Changing a nanobody against an aryl carrier-like protein

The target, an aryl carrier-like protein from Actinomycetes: MALTMQQIREDVADVLGEDPADIPDDENLADYGLDSVRLMSLVERWRREHGADITFVALAERPAIEAWSPLLGAEA

The starting nanobody: QVQLVESGGGLVQAGDSLRLSCAASGRTDSILAVAWFRQAPGKEREFVAAILWRRGKTYYADSVRGRFTISKDNAKNTVNLRMNSLKSEDTAIYYCAAAPEGIIINFTEAENYDYWGQGTQVTVSS

Predicted complex (target, then binder):
């Protein structure tokens, strides 16, 4: 089952300890405290819970929600 | 390029306070984070505190949490470390370091920081 944009925002906010409303889709998540540990946590969660075909390297290339949505199948 | 210059070190007594400053110059718009590391004689460099350049979120090593405060003065491009309740174990050379924006790093790992100052000595006696 593909992730929704809302679920992606919620999962990102959860690992960062932020409110989902405070994280814009187009900003670099490293500026919001995303590090290698938190990013790997997201990768493992999305692989486990949604069967996502993603890698740490693919997400780290451009760490922004809008860059991740097509990789996670959450396009509108 | 980013250049960092530390100041404010010195000799103090246990229980005293001290304020370190790190002045950043050059391409400061490319900084992700600034951190303080310290190295005592014969020991490995250890993480003290970090601040995200744009958002101001702070991180502290457990050994300094509640005693040290990291902050940023945007007008002066200066990161400060206020050190309260100093202990002899805090004696070290303190280094300011900056990591570039655009990459995912572990904020506590010295190897993730590309730019370093020369260091400033803090000595806490008796």
């Amino acid at each position: 089952m593909a992730l929704t944009m809302q679920q992606i925002r919620e999962d990102v906010a959860d690992v960062l300890g932020e409110d989902p409303a405070d994280i814009p889709d187009d900003e670099n998540l490293a500026d919001y405290g995303l590090d290698s540990v938190r990013l790997m946590s997201l990768v493992e969660r999305w692989r486990r819970e949604h069967g996502a075909d993603i890698t740490f390297v693919a997400l780290a290339e451009r760490p922004a929600i809008e860059a991740w949505s097509p990789l996670l199948g959450a396009e509108a | 390029q980013v250049q960092l210059v530390e100041s404010g070190g010195g000799l103090v007594q246990a229980g005293d306070s001290l304020r370190l400053s790190c002045a950043a110059s050059g391409r400061t718009d490319s900084i992700l984070a600034v951190a303080w590391f310290r190295q005592a004689p014969g020991k490995e460099r250890e993480f003290v505190a970090a601040i995200l350049w744009r958002r101001g979120k702070t991180y502290y090593a457990d050994s300094v949490r509640g005693r040290f405060t990291i902050s940023k003065d945007n007008a002066k491009n200066t990161v400060n470390l206020r050190m309260n309740s100093l202990k002899s174990e805090d004696t070290a050379i303190y280094y300011c370091a900056a990591a570039p924006e655009g990459i995912i790093i572990n904020f506590t790992e010295a190897e993730n920081y590309d730019y370093w100052g020369q260091g400033t000595q803090v000595t806490v006696s008796s």

The site spans helices and loops of the target, with acidic residues (E18, E27, D31, D35), nonpolar ones (L16, A30, L34, V37), and others including Y32, G33, S36 and R38. All structures and outcomes here are computed, and none has been checked by experiment. Numbering runs sequentially along each chain, with no antibody scheme, and residues are the binder's unless assigned to the target.

Each mutant is built on, and compared with, the best design so far. At first that is the starting nanobody, which cannot be placed on the target with confidence.

1. What does G102→L do in CDR3? With no reliable pose, the glycine has no known partners. Result: the mutant ranks worse and is dropped. Its placement is also uncertain, so contacts offer no explanation.

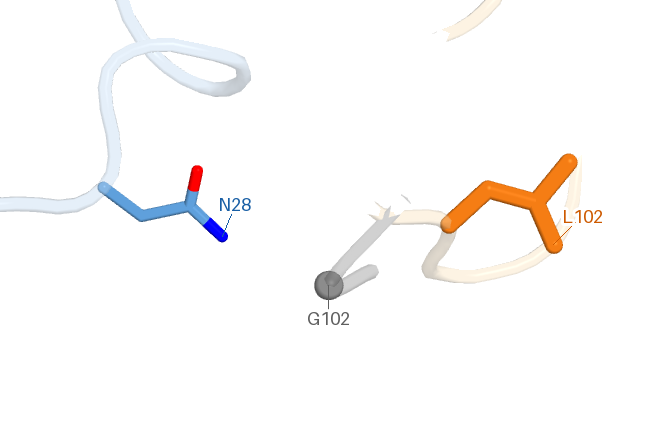
G102→L near target N28, with the old side chain in gray, the new one in orange and target residues in blue. Here and below, any dashes link polar atoms that lie close in one sampled model; a bond that most other predictions lack is treated as absent in the text.

2. How does L32→Y + I105→N fare? These CDR1 and CDR3 residues likewise have no established contacts. Result: the pair comes out behind in the prediction. The pose remains unsettled, and neither change can be singled out.

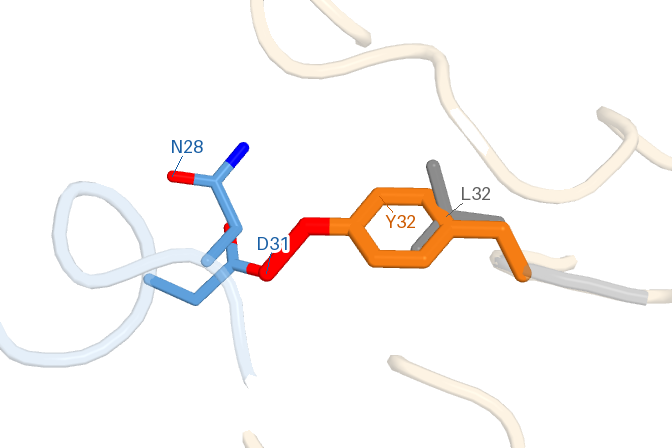
L32→Y near target N28 and D31, with the old binder laid onto the new pose.

3. What about L52→W in CDR2? The leucine's partners are unknown. Result: this ranks better and becomes the best design so far. A credible pose appears, with W52 hydrogen-bonding to the backbone of target A30 and packing against target D31 and G33. Glycine leaves the backbone exposed, which probably suits a broad ring carrying a hydrogen-bond donor.

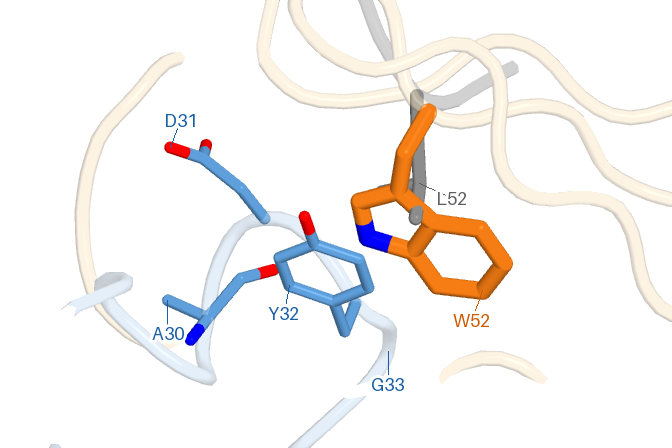
L52→W with target A30, D31, Y32 and G33.

4. What happens with W52→V? The tryptophan lies against target A30, D31 and G33. Result: valine is predicted to be damaging, and the pose becomes uncertain. Like leucine, it lacks both the ring and the donor, which may be why.

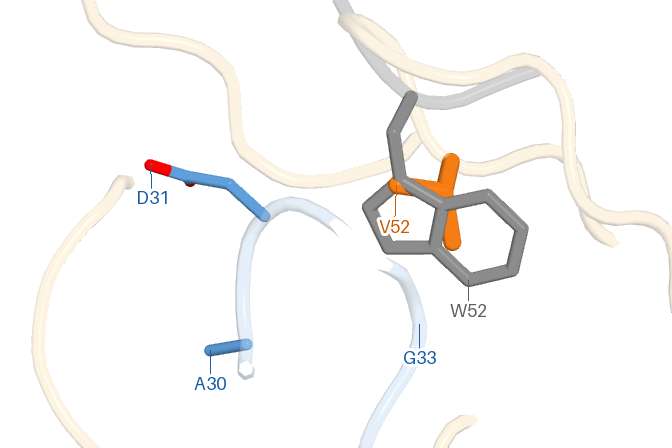
W52→V with target A30, D31 and G33.

5. How does Y59→V + I103→S compare? Y59 in CDR2 grazes target R38, and I103 in CDR3 grazes target S36. Result: the mutant ranks worse, with no dependable placement. Such light contacts do little to explain the loss.

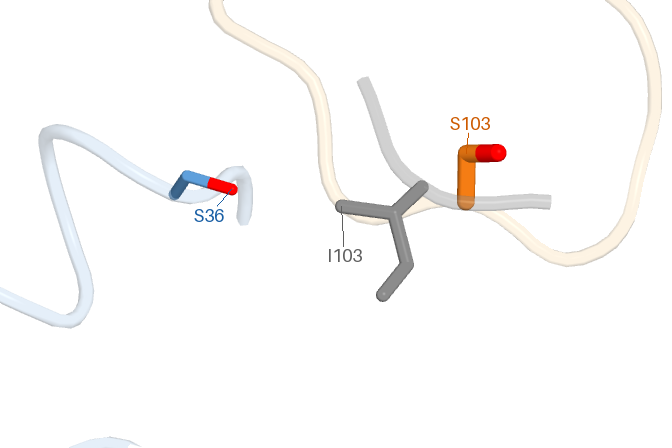
I103→S near target S36, laid onto the earlier design's pose.

6. And W52→S? This replaces the ring that covers target D31 and G33 and bonds to target A30. Result: it ranks far worse, without a reliable pose. Serine can donate a hydrogen bond, but is probably too small to span this patch.

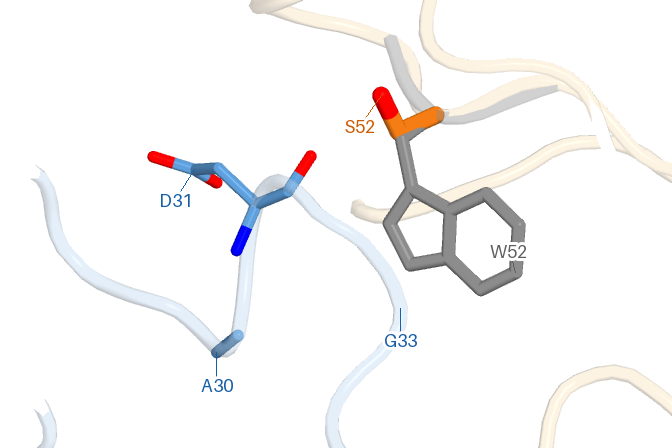
W52→S near target A30, D31 and G33, laid onto the earlier design's pose.

7. What does R54→Y do in CDR2? The arginine forms a salt bridge with target D31. Result: the prediction puts this mutant far behind and cannot place it confidently. A neutral ring presumably cannot replace a positive charge beside this acidic surface.

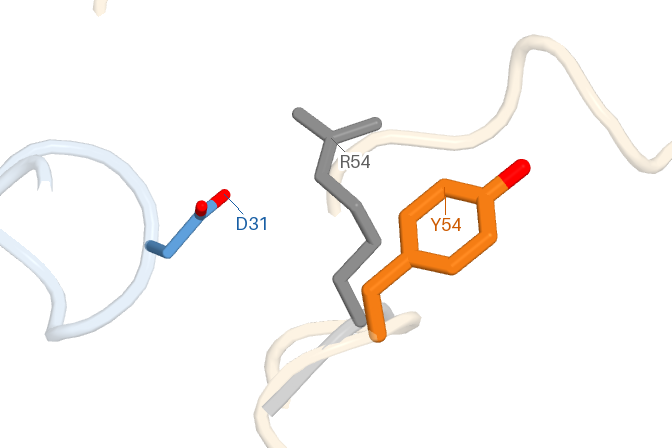
R54→Y near target D31, laid onto the earlier design's pose.

8. Where does N106→T lead? This CDR3 asparagine rests against target V37. Result: threonine is predicted to be very damaging, and the pose is no longer trustworthy. Its branch near the backbone might distort the loop, though the contacts alone do not account for so large a drop.

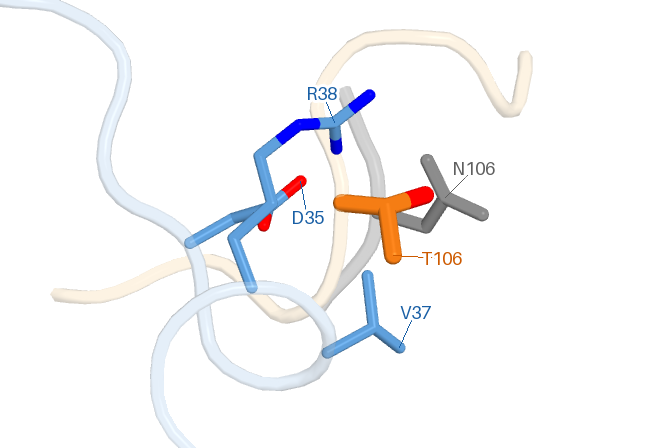
N106→T near target D35, V37 and R38, laid onto the earlier design's pose.

9. What about T108→Q in CDR3? The threonine only brushes target R38. Result: the change is predicted to be tolerated, but is not kept. Q108 finds no lasting partner. K57 trades target E18 and Y32 for target G33, Y59 bonds to that glycine's backbone, and L32 meets target A30. These gains and losses may cancel.

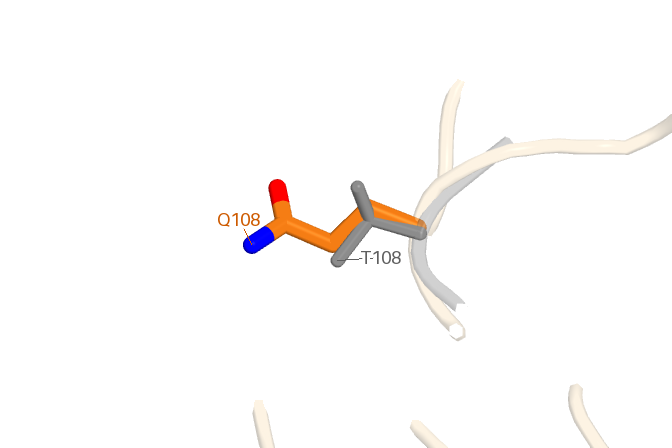
T108→Q, with the old binder laid onto the new pose and no target residue close enough to draw.

10. How does L32→K fare? The leucine makes glancing contact with target A30 and D31. Result: it ranks about the same and is not adopted. Lysine touches the same pair just as lightly, with no salt bridge, suggesting a peripheral position. New contacts from R55 to target E27 and Y59 to target L16 bring no net gain.

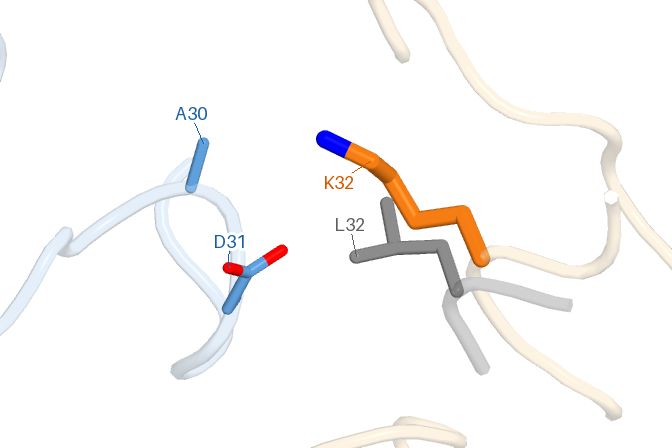
L32→K with target A30 and D31.

11. What does Y59→V do alone? The tyrosine just reaches target R38. Result: this mutant comes out behind in the prediction. Valine, probably too short, makes no stable target contact. L32 and I104 gain packing, while K57 loses its salt bridge to target E18, a loss that mutant 9 tolerated.

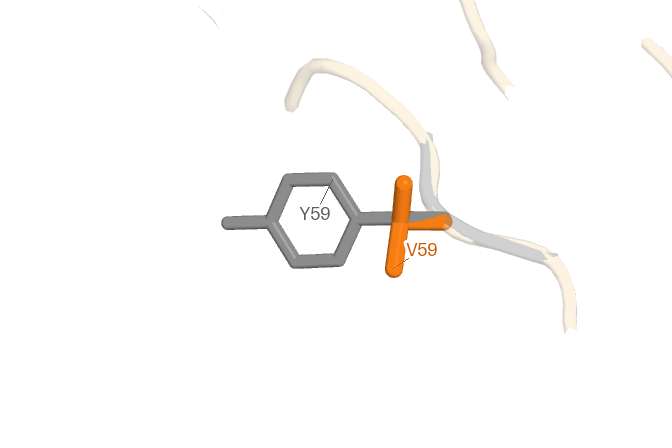
Y59→V, with the old binder laid onto the new pose and no target residue within drawing range.

12. What happens with F107→T in CDR3? The phenylalanine packs against target D35 and R38, and its backbone hydrogen-bonds to that aspartate. Result: threonine is predicted to be advantageous, and joins W52 in the best design so far. T107 hydrogen-bonds to target D35 and the pose shifts. K57 and Y59 engage target G33, Y59 packs against target R38, and R55 leaves target E27. A small polar residue may suit the aspartate and let CDR2 settle differently.

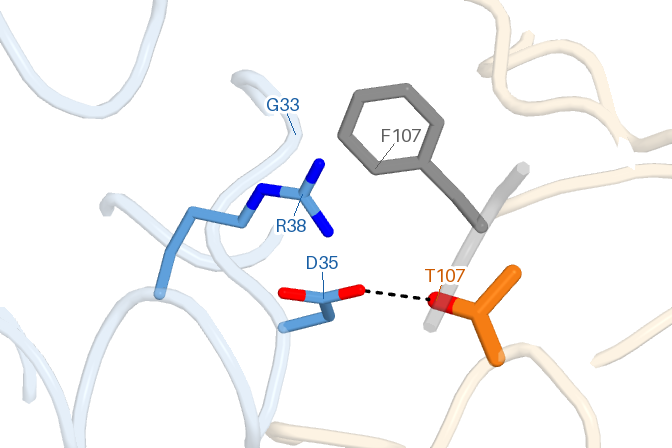
F107→T with target G33, D35 and R38.

13. How does W52→Y + G102→F compare? W52 still contacts target A30, D31 and G33, while the backbone of G102 hydrogen-bonds to target N28. Result: the pair ranks far worse and has no convincing pose. Other replacements at both positions also fell behind, so either change could be responsible.

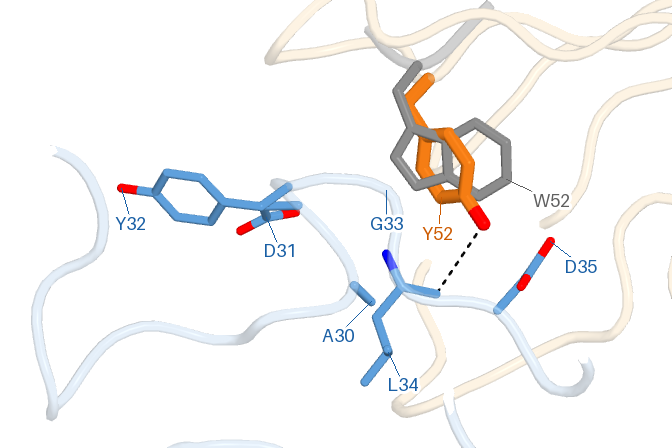
W52→Y with target A30, D31, Y32, G33, L34 and D35.

14. What does R54→Y do in the shifted pose? The arginine's salt bridge is now with target E27. Result: again the mutant ranks far worse and cannot be placed reliably. Two large losses with different acidic partners suggest that the charge matters, although only tyrosine has been tried.

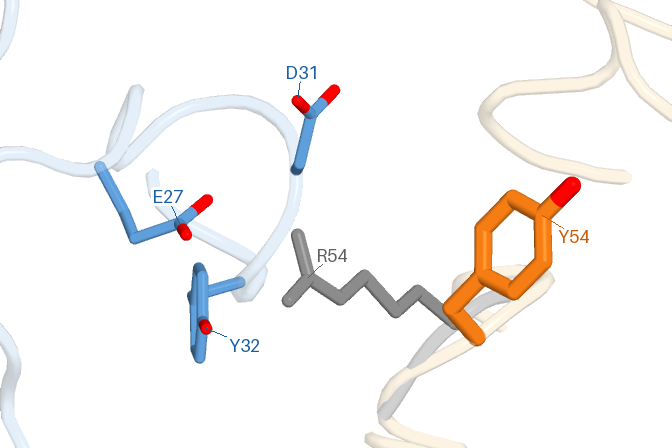
R54→Y near target E27, D31 and Y32, laid onto the earlier design's pose.

15. And Y59→Q? The tyrosine now hydrogen-bonds to the backbone of target G33 and lies against target R38. Result: glutamine is predicted to be damaging, even though K57 regains its salt bridge to target E18. Q59 only skims target D35 and R38, so it apparently lacks the reach to do both jobs.

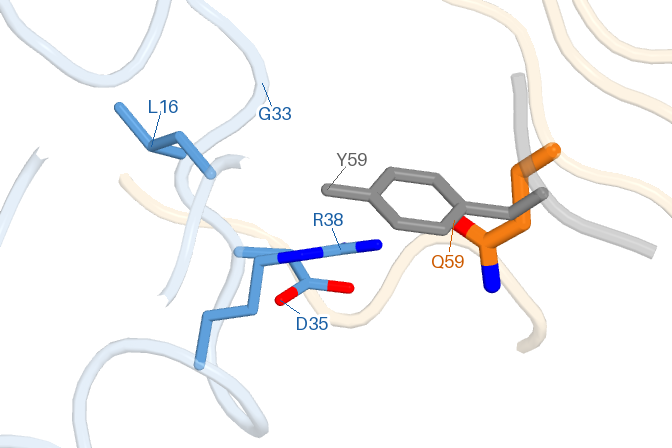
Y59→Q with target L16, G33, D35 and R38.

16. How does R55→K + Y59→R fare? In CDR2, R55 pairs with target E18 and packs against target Y32, while Y59 contacts target G33 and R38. Result: the mutant comes out level in the prediction and is set aside. K55 forms a salt bridge with target E27 and packs against target D31 and Y32, while K57 takes up target E18. The long R59 preserves the tyrosine's hydrogen bond and packing, but brings a positive charge near target R38, possibly offsetting gains.

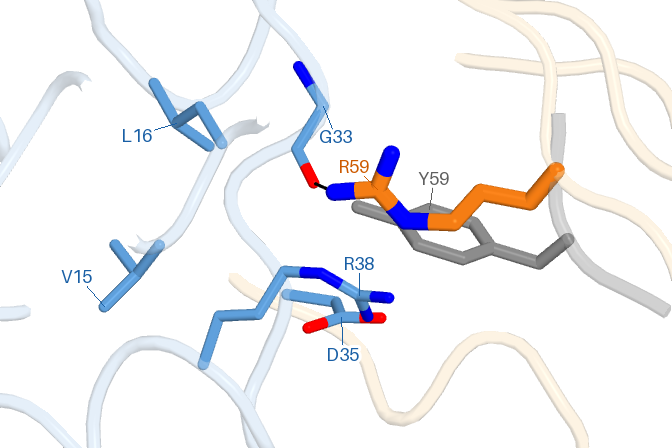
Y59→R with target V15, L16, G33, D35 and R38.

17. What about R55→K + N112→D? R55 contacts target E18 and Y32, and N112 in CDR3 has no consistent partner. Result: this ranks far better, and both changes enter the best design so far. K55 again bridges to target E27 and packs against target D31 and Y32, and Y59 adds packing on target G33. D112 makes no lasting target contact, so any contribution is probably indirect. Neither change is tested alone, so the credit cannot be divided.

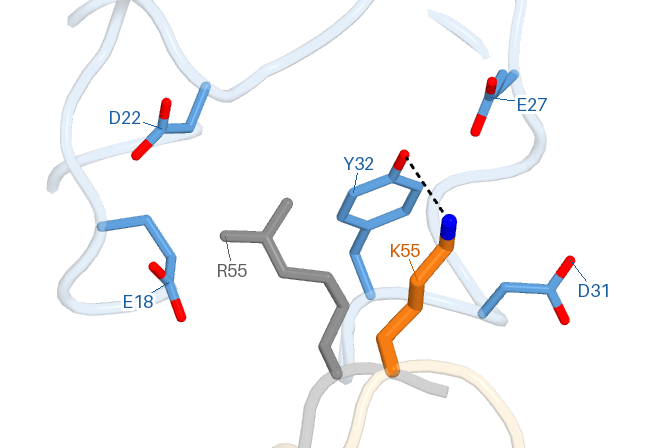
R55→K with target E18, D22, E27, D31 and Y32.

18. What does I103→G do? The isoleucine lightly touches target A30. Result: the ranking is essentially unchanged, and I103 stays. Glycine retains the faint contact and W52 gains packing on target D35, suggesting that this side chain contributes little.

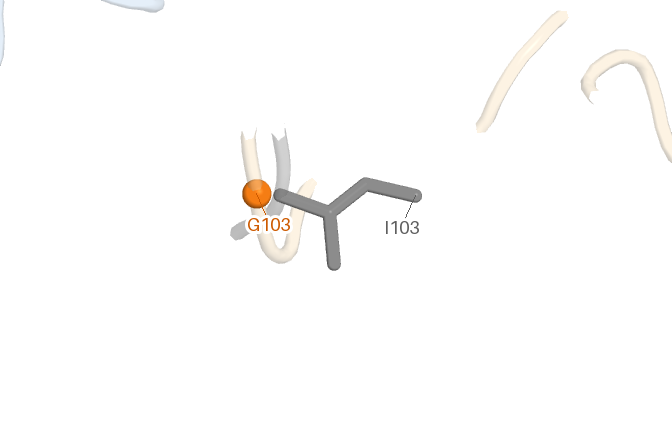
I103→G, with no target residue near enough to draw.

The best design overall is mutant 17, carrying L52→W + R55→K + F107→T + N112→D. It ranks far better than the start, with a moderately confident predicted interface.

Its sequence: QVQLVESGGGLVQAGDSLRLSCAASGRTDSILAVAWFRQAPGKEREFVAAIWWRKGKTYYADSVRGRFTISKDNAKNTVNLRMNSLKSEDTAIYYCAAAPEGIIINTTEAEDYDYWGQGTQVTVSS

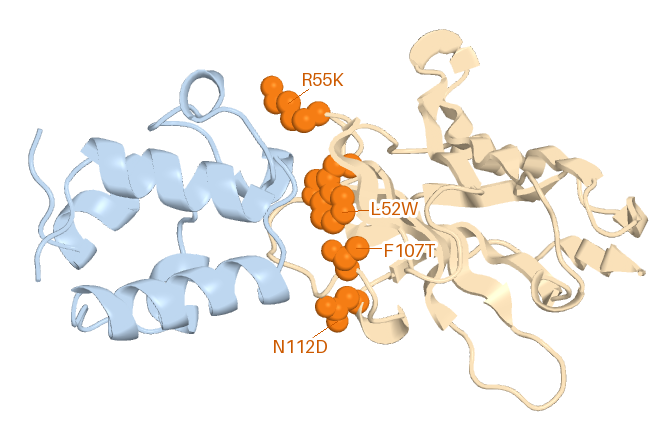
The final complex, with the target in pale blue, the binder in pale orange and side chains that differ from the start as orange spheres.

What does this target want? The predictions favor tryptophan at binder position 52, covering target D31 and G33 and bonding to the backbone of target A30. They favor positive charge nearby: K55 pairs with target E27, and R54 appears worth keeping despite having no clear contact in the final model. Position 59 seems to need a long hydrogen-bonding side chain, such as tyrosine, that reaches target G33 and R38.

In CDR3, the predictions favor a small polar threonine at 107, facing target D35. The nonpolar I104 packs against target A30, L34, D35, S36 and P63, and I105 bonds backbone to backbone with target S36, though neither is tested alone. Positions 32, 103 and 108 each tolerate a change. The predictions argue against small or aliphatic residues at 52, tyrosine at 54, valine or glutamine at 59, threonine at 106 and, more tentatively, bulk at 102.